The target is a 2'-5' RNA ligase from Bacteroidota.

Target sequence: MQHSRQQLTLFINEERGLFESIRVRYNPAQHALIAAHITLCREDELLLPKVVDNIRSLRLQPITVTLGPPARFADGRGLWLPGVGENTGFHELRTQLLNGVVAIPRHQHPHITLIHPRNGLCTTAIFDELKEYRFPTRLRFQQISLICQQGENAWELQEQFELSY

Starting nanobody, numbered sequentially along the chain: QVQLVESGGGLVQPGGSLRLSCAASGIDLSIASVGWYRQAPGKQRELVARSITSRVTNYADSVKGRFTISRDNDKSTVYLQMNSLKPEDTAVYYCNIERGFSDPPRDFESWGQGTQVTVSS

Predicted structure:
Amino acid sequence: MQHSRQQLTLFINEERGLFESIRVRYNPAQHALIAAHITLCREDELLLPKVVDNIRSLRLQPITVTLGPPARFADGRGLWLPGVGENTGFHELRTQLLNGVVAIPRHQHPHITLIHPRNGLCTTAIFDELKEYRFPTRLRFQQISLICQQGENAWELQEQFELSY
Amino acid sequence: QVQLVESGGGLVQPGGSLRLSCAASGIDLSIASVGWYRQAPGKQRELVARSITSRVTNYADSVKGRFTISRDNDKSTVYLQMNSLKPEDTAVYYCNIERGFSDPPRDFESWGQGTQVTVSS
């Protein structure tokens, strides 16, 4: 039996090489499954006919996500760039996409995972090396990507939507 | 350790107003969703209002136009301004904070002990 999952995500385009060089080096297993991104809506939040209708019927604007310095998470095994401040644009986009799906969306903290705890390990030595690294702190997103994973295979792009202004 | 303390409840006549406050300690509100729930005797706890950010808010239909949720992230305080109160607003009101953090999406949730609001003529 083949399980599939679908998500909406924001793939990193600005300075992508910077993020991917770190992910290839420290978390190659996750790099092989999906490019650097900020998850927008997880599979348990999607009612795709309605969400796609929202995307196509609304004039969605590009958003900027503001990120803080690297932080460890998930029992200390993972490393991420967490969103800082309110990131109102990200949350407004989520609310628009989930209109008519849930009455009030749950909170989703925007972030970029550099080392995923499922298949990576952020040792203290790795954290010490990366905590002073100068990552971009503001990233602009002009596209939403619908992606699908079957089983434990790499995530595949299904459709891409422009956030036009 | 996150702690939530509600205040501002009390007895008020129909048509009156109350302002509830929730003091939060141990958490940065700017990265959290805050909400107010209420529970009347014999009923299930229901969402009244939620502030995902200072500008992204949602309300139950029964309170739209009468209640306003707001927050002061610098003071770690959440407010619920309740206007045009009705007897059916009588309930214990609870402050709630949640943050979706990775897997699972909601990795933190905390509740206050509640404050009684009674609207009677």
């Amino acid at each position: 039996m083949q399980h599939s999952r679908q998500q909406l995500t924001l793939f990193i385009n600005e300075e992508r090489g910077l993020f991917e060089s770190i992910r290839v080096r420290y978390n190659p297993a996750q790099h092989a499954l999906i490019a650097a991104h900020i998850t927008l809506c997880r599979e348990d939040e999607l009612l795709l006919p309605k969400v796609v209708d929202n995307i196509r019927s609304l004039r969605l604007q590009p958003i900027t996500v503001t990120l803080g310095p690297p932080a460890r998470f998930a029992d200390g095994r993972g490393l991420w760039l967490p969103g800082v401040g309110e990131n109102t644009g990200f949350h407004e986009l989520r609310t628009q996409l989930l209109n008519g799906v849930v009455a009030i969306p749950r909170h989703q903290h925007p972030h970029i995972t550099l080392i995923h705890p499922r298949n990576g390990l952020c040792t203290t030595a790795i954290f010490d090396e990366l905590k002073e690294y100068r990552f971009p702190t503001r990233l602009r997103f002009q596209q939403i990507s619908l992606i699908c994973q079957q089983g434990e295979n790499a995530w595949e792009l299904q459709e891409q939507f422009e956030l036009s202004y | 350790q996150v702690q939530l303390v509600e205040s501002g409840g009390g007895l008020v006549q129909p048509g009156g107003s109350l302002r509830l406050s929730c003091a939060a300690s141990g958490i940065d509100l700017s990265i959290a969703s805050v909400g107010w729930y209420r529970q009347a005797p014999g009923k299930q706890r229901e969402l009244v209002a939620r502030s995902i950010t200072s500008r992204v808010t949602n309300y139950a239909d029964s309170v739209k136009g009468r209640f306003t949720i707001s927050r002061d992230n610098d003071k770690s305080t959440v407010y619920l301004q309740m206007n045009s109160l009705k007897p059916e607003d009588t309930a214990v009101y609870y402050c709630n904070i949640e943050r979706g953090f990775s897997d699972p999406p909601r990795d933190f949730e905390s509740w206050g002990q509640g404050t009684q609001v009674t609207v009677s003529s």

All structures and binding changes here are a model's predictions, not measurements.

## Round 1: R50I/I52Y/S54H/R99Q

What does R50I/I52Y/S54H/R99Q do to the nanobody's predicted binding? It reduces it sharply.

In the starting design, our first template, CDR2 residues R50 and I52 rest against target I104 and H91, while S54 hydrogen-bonds to target E86. R99 in CDR3 lies against target H107. The variant has no reliable pose, so its contacts are unknown. Losing the serine hydroxyl and crowding H91 are both plausible causes.

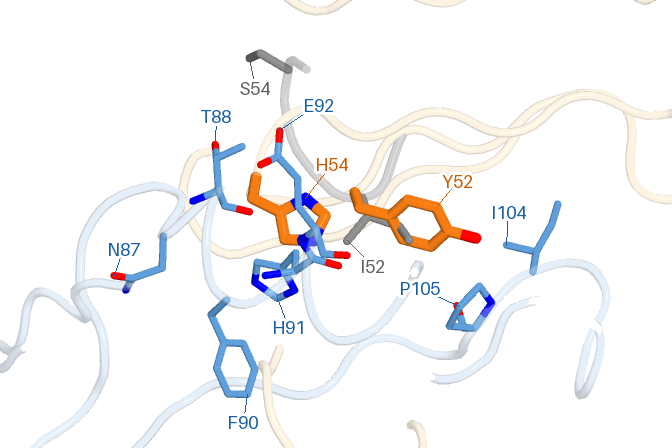
I52Y and S54H are laid onto the template's pose near target T88, H91 and I104, with old side chains gray, new ones orange and target residues blue. Each close-up shows one of several predicted models, with close polar atoms joined by dashes; the text counts only contacts that most of the models share.

## Round 2: I31L/S33R/S54D/P105T

Is it true that I31L/S33R/S54D/P105T weakens predicted binding? Yes, greatly.

In CDR1, I31 touches target V84 and H109, and S33 touches target H107. Binder P105 meets target R42. The model cannot place the variant with confidence. Arginine may be too large beside H107, and aspartate at 54 would bring a negative charge up to target E86, but neither is tested alone.

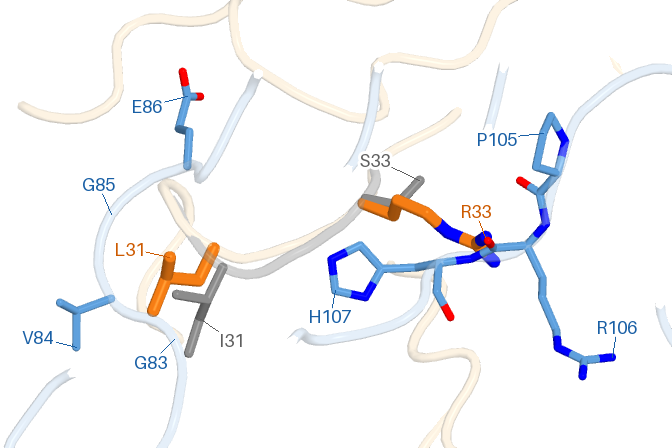
I31L and S33R are overlaid on the template's pose near target V84 and H107.

## Round 3: E98L

Does E98L carry a predicted binding penalty? Yes, a heavy one.

E98 in CDR3 lies against target H107 and hydrogen-bonds to its backbone. Leucine cannot make that bond, and this replacement alone leaves the model without a dependable pose. The glutamate probably helps anchor the nanobody on this target loop.

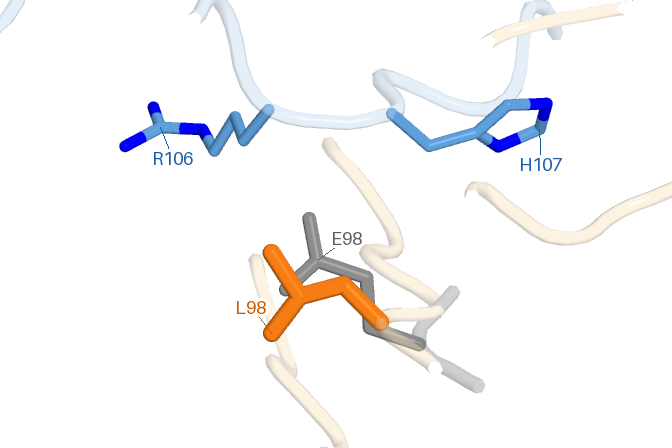
E98L is shown with target R106 and H107.

## Round 4: I52V/E98D/S102Y/D103E

With I52V/E98D/S102Y/D103E, would you expect a stronger or weaker binder? The prediction is much weaker.

Valine and aspartate shorten the side chains that meet target H91 and H107. Further along CDR3, S102 bonds through its backbone to target R42, and D103 only grazes target R42, H116 and R118. Both are enlarged. No clear pose emerges, so lost reach cannot be separated from added bulk.

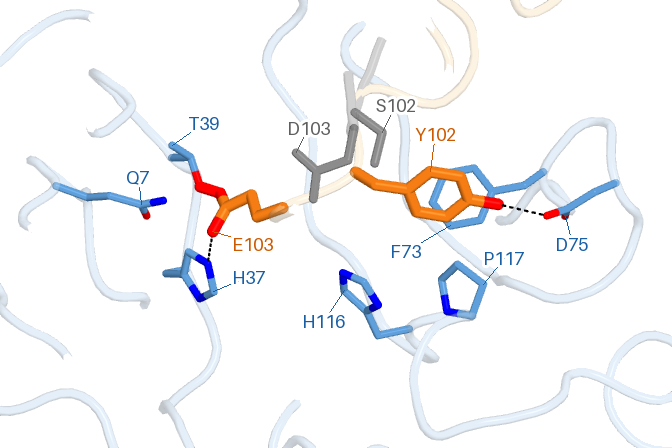
S102Y and D103E are shown near target T39, F73, H116 and P117.

## Round 5: T53H

How does T53H affect the modelled bound state? It strongly destabilises it.

T53 in CDR2 nestles against target E86 and H91, where a loop meets a helix. With histidine, the nanobody's placement becomes uncertain. The likely explanation is that a space suited to a compact threonine cannot take a ring.

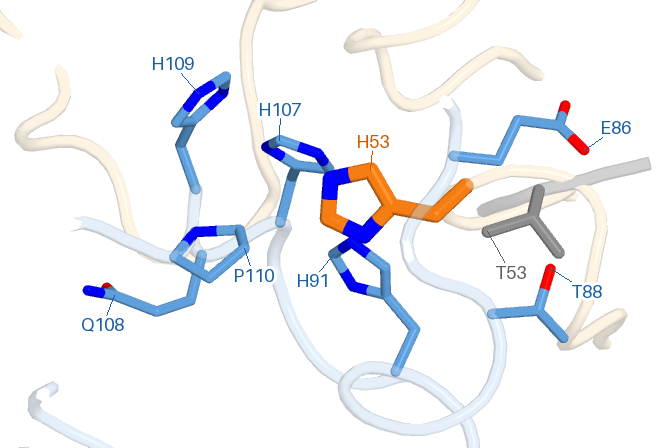
T53H is laid onto the template's pose near target E86, T88 and H91.

## Round 6: I31L/E98Q/G100T/F101W

What follows for binding from I31L/E98Q/G100T/F101W? A large predicted loss.

Besides altering the contacts at I31 and E98, this set changes G100, whose backbone hydrogen-bonds to target H107 and H109, and F101, which rests on target W80. The variant yields no trustworthy pose. Glycine permits a close backbone approach that threonine could obstruct, though removing E98's charge or enlarging F101 could also matter.

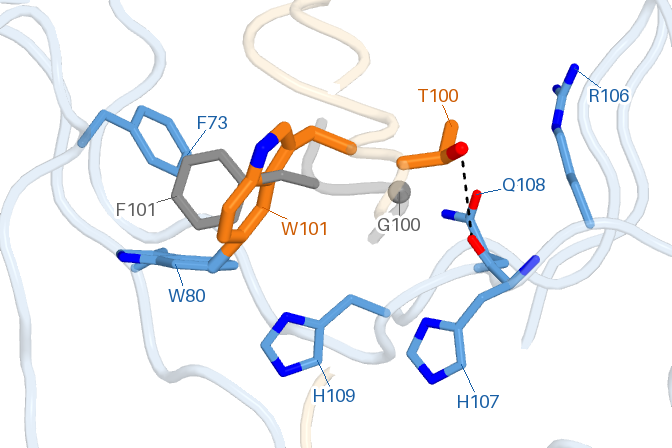
F101W and G100T are shown with target F73, W80, H107 and H109.

## Round 7: I52L

True or false: does I52L make a weaker binder in the model? True, and by a wide margin.

I52 sits against H91 on the target helix. Leucine loses that contact and merely brushes target T95, I104, P105 and H107. The two side chains are equal in size and similarly hydrophobic, so shape appears decisive: isoleucine branches nearer the backbone, which may put its bulk where H91 can meet it.

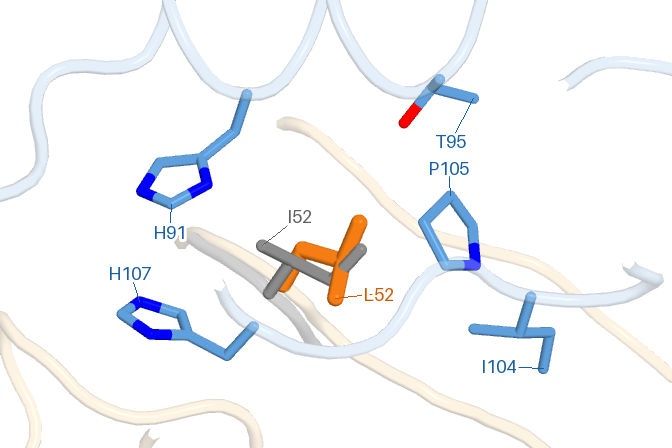
I52L is shown among target H91, T95, I104, P105 and H107.

## Round 8: S33Q/G100S

Is there a predicted cost to S33Q/G100S? Yes, a steep one.

S33 and G100 both contact target H107, and G100 also pairs with the backbone of target H109. Each replacement adds atoms beside this loop, and the model finds no convincing pose. Crowding is a reasonable inference, but either position could be responsible.

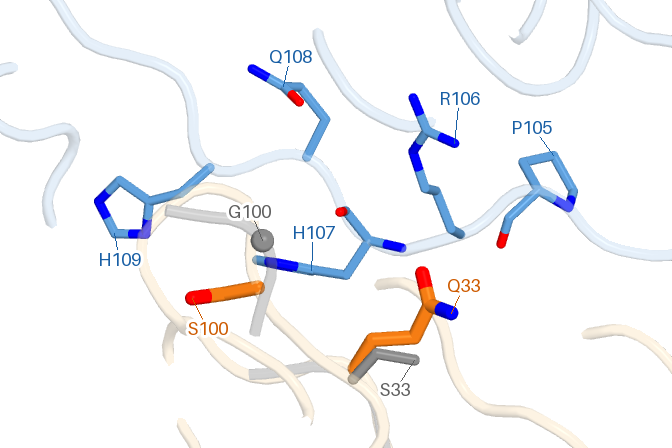
G100S and S33Q are overlaid on the template's pose beside target H107 and H109.

## Round 9: I31V/T53I/S102Y/P105L

Would I31V/T53I/S102Y/P105L give a stronger or weaker binder? A far weaker one, the model predicts.

Valine trims the side chain facing target V84 and H109, and isoleucine removes the hydroxyl beside target E86 and H91. Tyrosine and leucine enlarge two CDR3 residues that touch target R42. With the pose unresolved, no single replacement can be blamed.

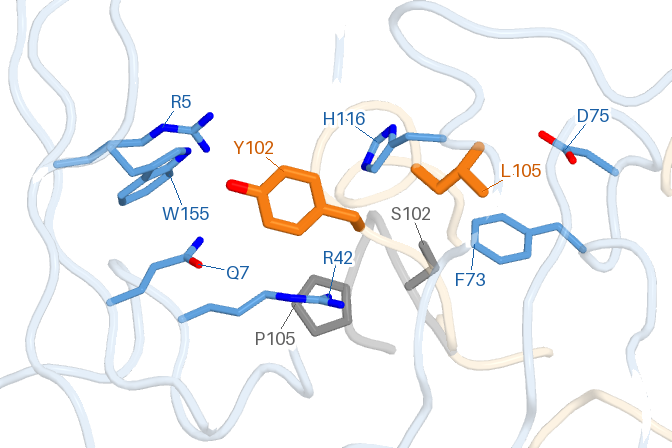
S102Y and P105L are shown near target R42, F73 and H116.

## Round 10: S33A

What is the impact of S33A on the bound state? It is predicted to be stabilised.

Alanine keeps the contact with target H107, so the serine hydroxyl seems dispensable. Elsewhere, binder R50 gains a hydrogen bond to the backbone of target P105, while binder N58 leaves target I104. A small nonpolar group may let the histidine settle more comfortably, which also fits the poor results of the sets containing S33R and S33Q. The S33A design becomes the template.

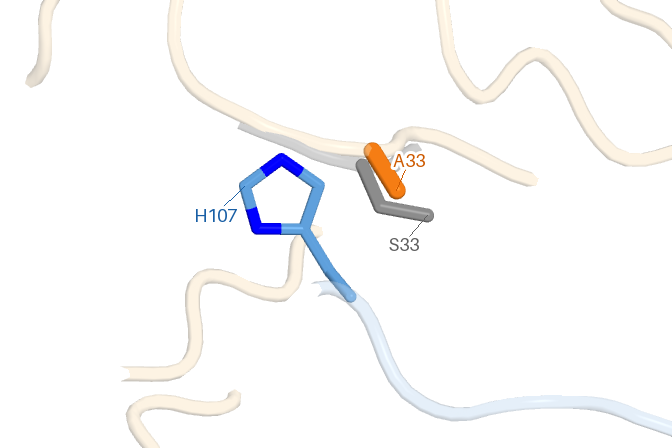
S33A is shown beside target H107.

## Round 11: I31N/F101L

What is the binding consequence of I31N/F101L? Predicted binding is reduced.

In the new template, I31 touches target H109 and bonds through its backbone to target H107. Asparagine retains only the H109 contact. Leucine at 101 meets target W80 and H109, as phenylalanine does. The lost bond may explain the decline, as may exchanging an aromatic ring for a smaller surface.

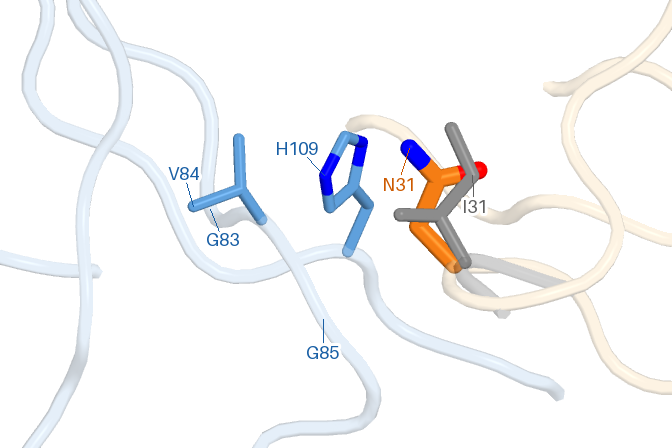
I31N is shown near target G83, V84, G85 and H109.

## Round 12: S54N/R99Y/G100V/R106L

Is it true that S54N/R99Y/G100V/R106L weakens the interaction? Yes, the predicted drop is large.

Binder R99 now only skims target H107 and H109, and binder R106 has no lasting target contact. S54 and G100, however, supply hydrogen bonds to target E86 and to the H107–H109 backbone, respectively. That makes their replacements the likelier causes, although the variant has no reliable pose to confirm it.

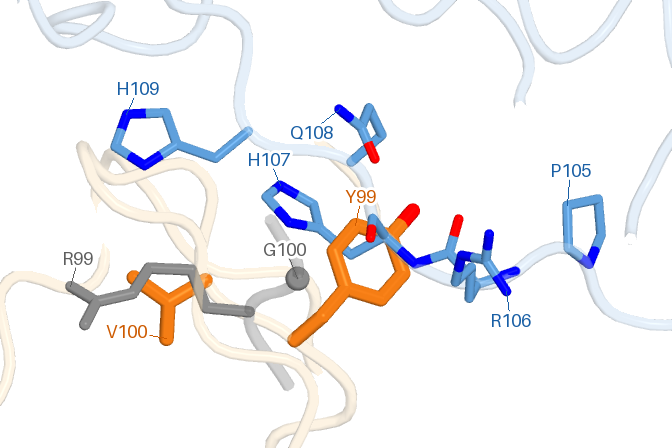
R99Y and G100V are laid onto the template's pose along target P105 to H109.

## Round 13: A32Y/S54N

Any predicted penalty from A32Y/S54N? Yes, a severe one.

Position 32 in CDR1 hardly reaches target H107 with either side chain. N54 keeps the backbone bond to target E86 but loses the one made by the serine side chain. Binder I52 and V56 pick up target H107 and H91, and binder R55 forms a salt bridge with target E92. Meanwhile, binder L47 leaves target I104 and E98 loses its hold on target H107. The new contacts apparently cannot make up for the lost ones, whichever replacement drives the shift.

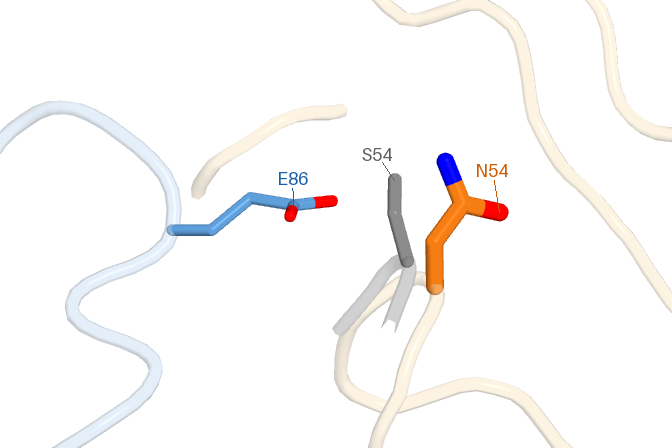
S54N is shown with target E86.

## Round 14: N58F/P105L

If N58F/P105L is made, is the result a stronger or weaker binder? Stronger, by prediction.

N58 in CDR2 has no consistent contact in the template, whereas phenylalanine lies across target T95, I104 and P105. In CDR3, binder P105 scarcely touches target R42, but leucine reaches target F73 and W80. Both replacements put hydrophobic side chains on largely nonpolar surfaces, which probably outweighs the loss of binder R50's bond to target P105.

Their contributions cannot be separated. P105L also appears in round 9, a reminder that a poor set does not rule out each of its members. Both replacements join S33A in the template.

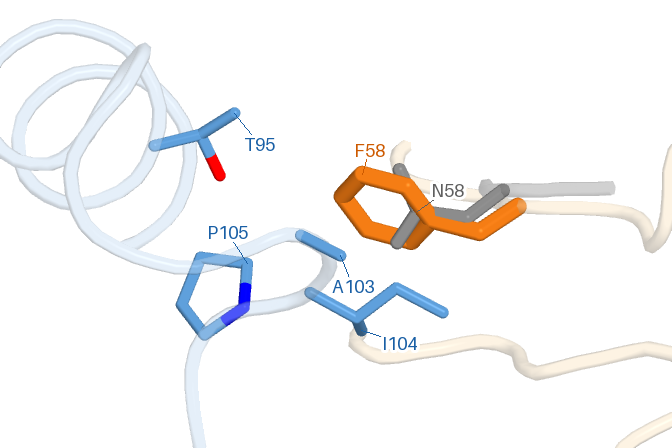
N58F is shown with target T95, A103, I104 and P105.

## Round 15: I52Y/T53G/F58W/F101L

How would you describe the modelled bound state after I52Y/T53G/F58W/F101L? It is greatly destabilised.

T53 now hydrogen-bonds to target T88 as well as touching target E86 and H91, and glycine removes its side chain entirely. Tyrosine and tryptophan add bulk by target H91 and I104, while leucine removes the ring facing target W80, H109 and H111. No firm pose results, so these remain competing explanations.

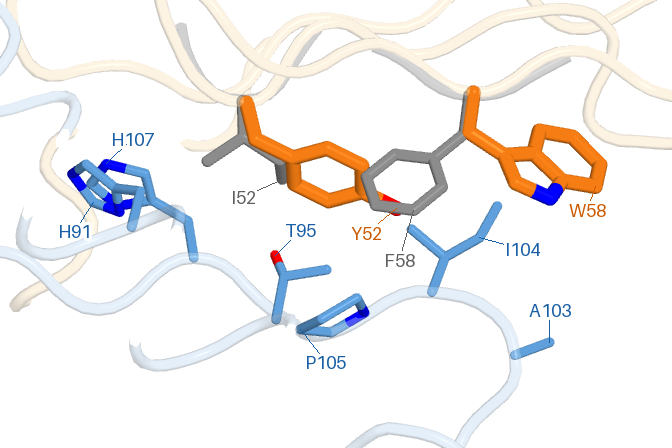
F58W and I52Y are overlaid on the template's pose near target H91, T95, I104 and P105.

## Round 16: F58L/E98D

What does F58L/E98D mean for predicted binding? It falls.

Leucine gives up the phenylalanine's contacts with target T95, I104 and P105, and just grazes target A103. Aspartate loses the glutamate's bond to target H107 and makes only faint contact. Binder I31 leaves target H109, and G100 loses bonds to target H107 and H109, though F101 gains a backbone bond to H107 and S102 meets target W80. Both new side chains seem too short for their sites, even though each keeps the general chemistry.

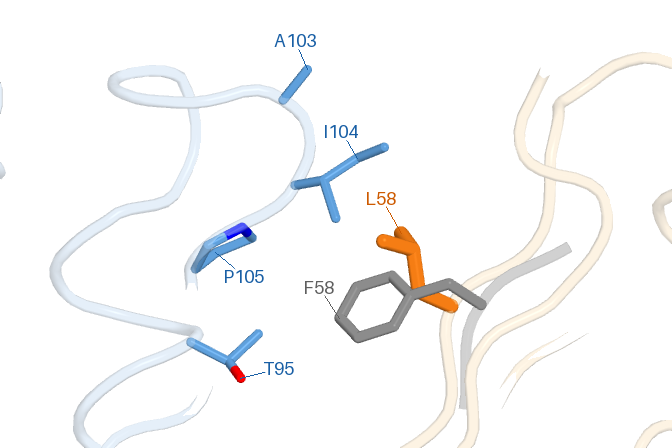
F58L is shown with target T95, A103, I104 and P105.

## Round 17: S30Q/R50K/R55K/P104G

True or false: is S30Q/R50K/R55K/P104G predicted to weaken binding? False, it is predicted to strengthen it.

Glutamine at 30 extends the contact with target G85 to E86. K50 stays against target I104 and restores the hydrogen bond to the backbone of target P105. K55 largely withdraws from target T88, and G104 gives up the proline's contact with target P117.

Nearby, binder D103 gains hydrogen bonds to target H111 and T113, and G100 adds a backbone pairing with target H107. Glycine at 104 may free CDR3 to bring D103 to these strand residues, but no replacement is isolated. All four are kept.

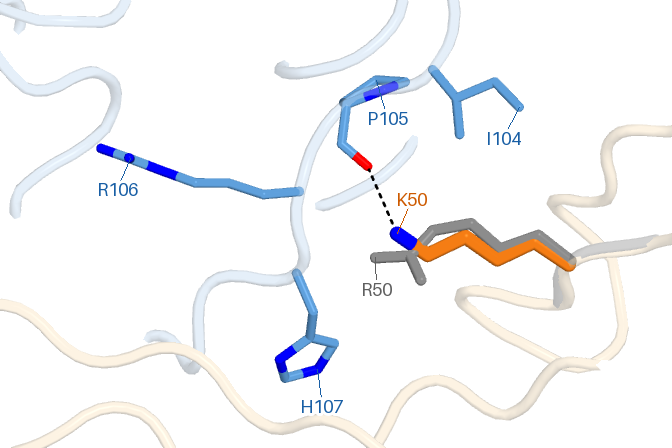
R50K is shown beside target I104, P105, R106 and H107.

## The resulting design

The best design is that of round 17, carrying S30Q/S33A/R50K/R55K/N58F/P104G/P105L. It has a confidently modelled interface and is predicted to bind far better than the starting nanobody.

Final sequence: QVQLVESGGGLVQPGGSLRLSCAASGIDLQIAAVGWYRQAPGKQRELVAKSITSKVTFYADSVKGRFTISRDNDKSTVYLQMNSLKPEDTAVYYCNIERGFSDGLRDFESWGQGTQVTVSS

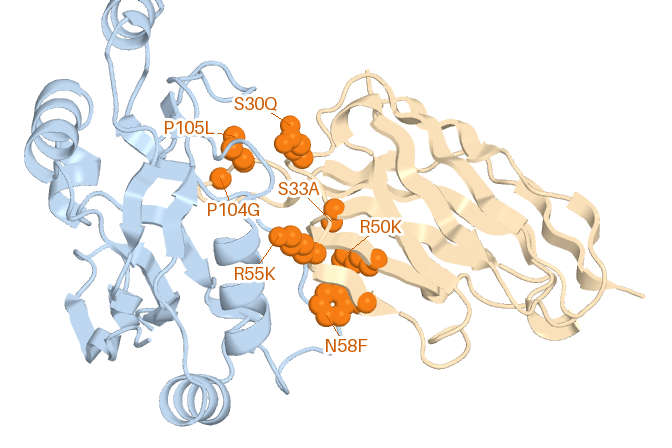
The final complex shows the target in pale blue and the binder in pale orange, with side chains that differ from the start as orange spheres.

## What the predictions favor

Along the target's H107–H109 loop, the predictions favor a close fit: alanine at binder position 33, a full-length glutamate at 98, and glycine at 100 for backbone pairing. Binder I31 and F101 flank target H109, with F101 also on target W80.

Around target E86 and the helix bearing T88 and H91, they favor isoleucine at binder position 52 and small hydroxyl side chains at 53 and 54. Framework residues R71 and N73 add a salt bridge and a hydrogen bond to E86.

The target's nonpolar patches appear to suit phenylalanine at binder position 58, on T95, I104 and P105, and leucine at 105, on F73. Binder K50 reaches the backbone of target P105, and binder D103, next to G104, bonds to target H111 and T113. These preferences rest on combined replacements.

The clearest things to avoid are E98L, T53H and I52L, each of which sharply lowers predicted binding alone. Combined replacements also argue, less directly, against enlarging binder positions 33, 54 or 100 and against shortening 58 or 98.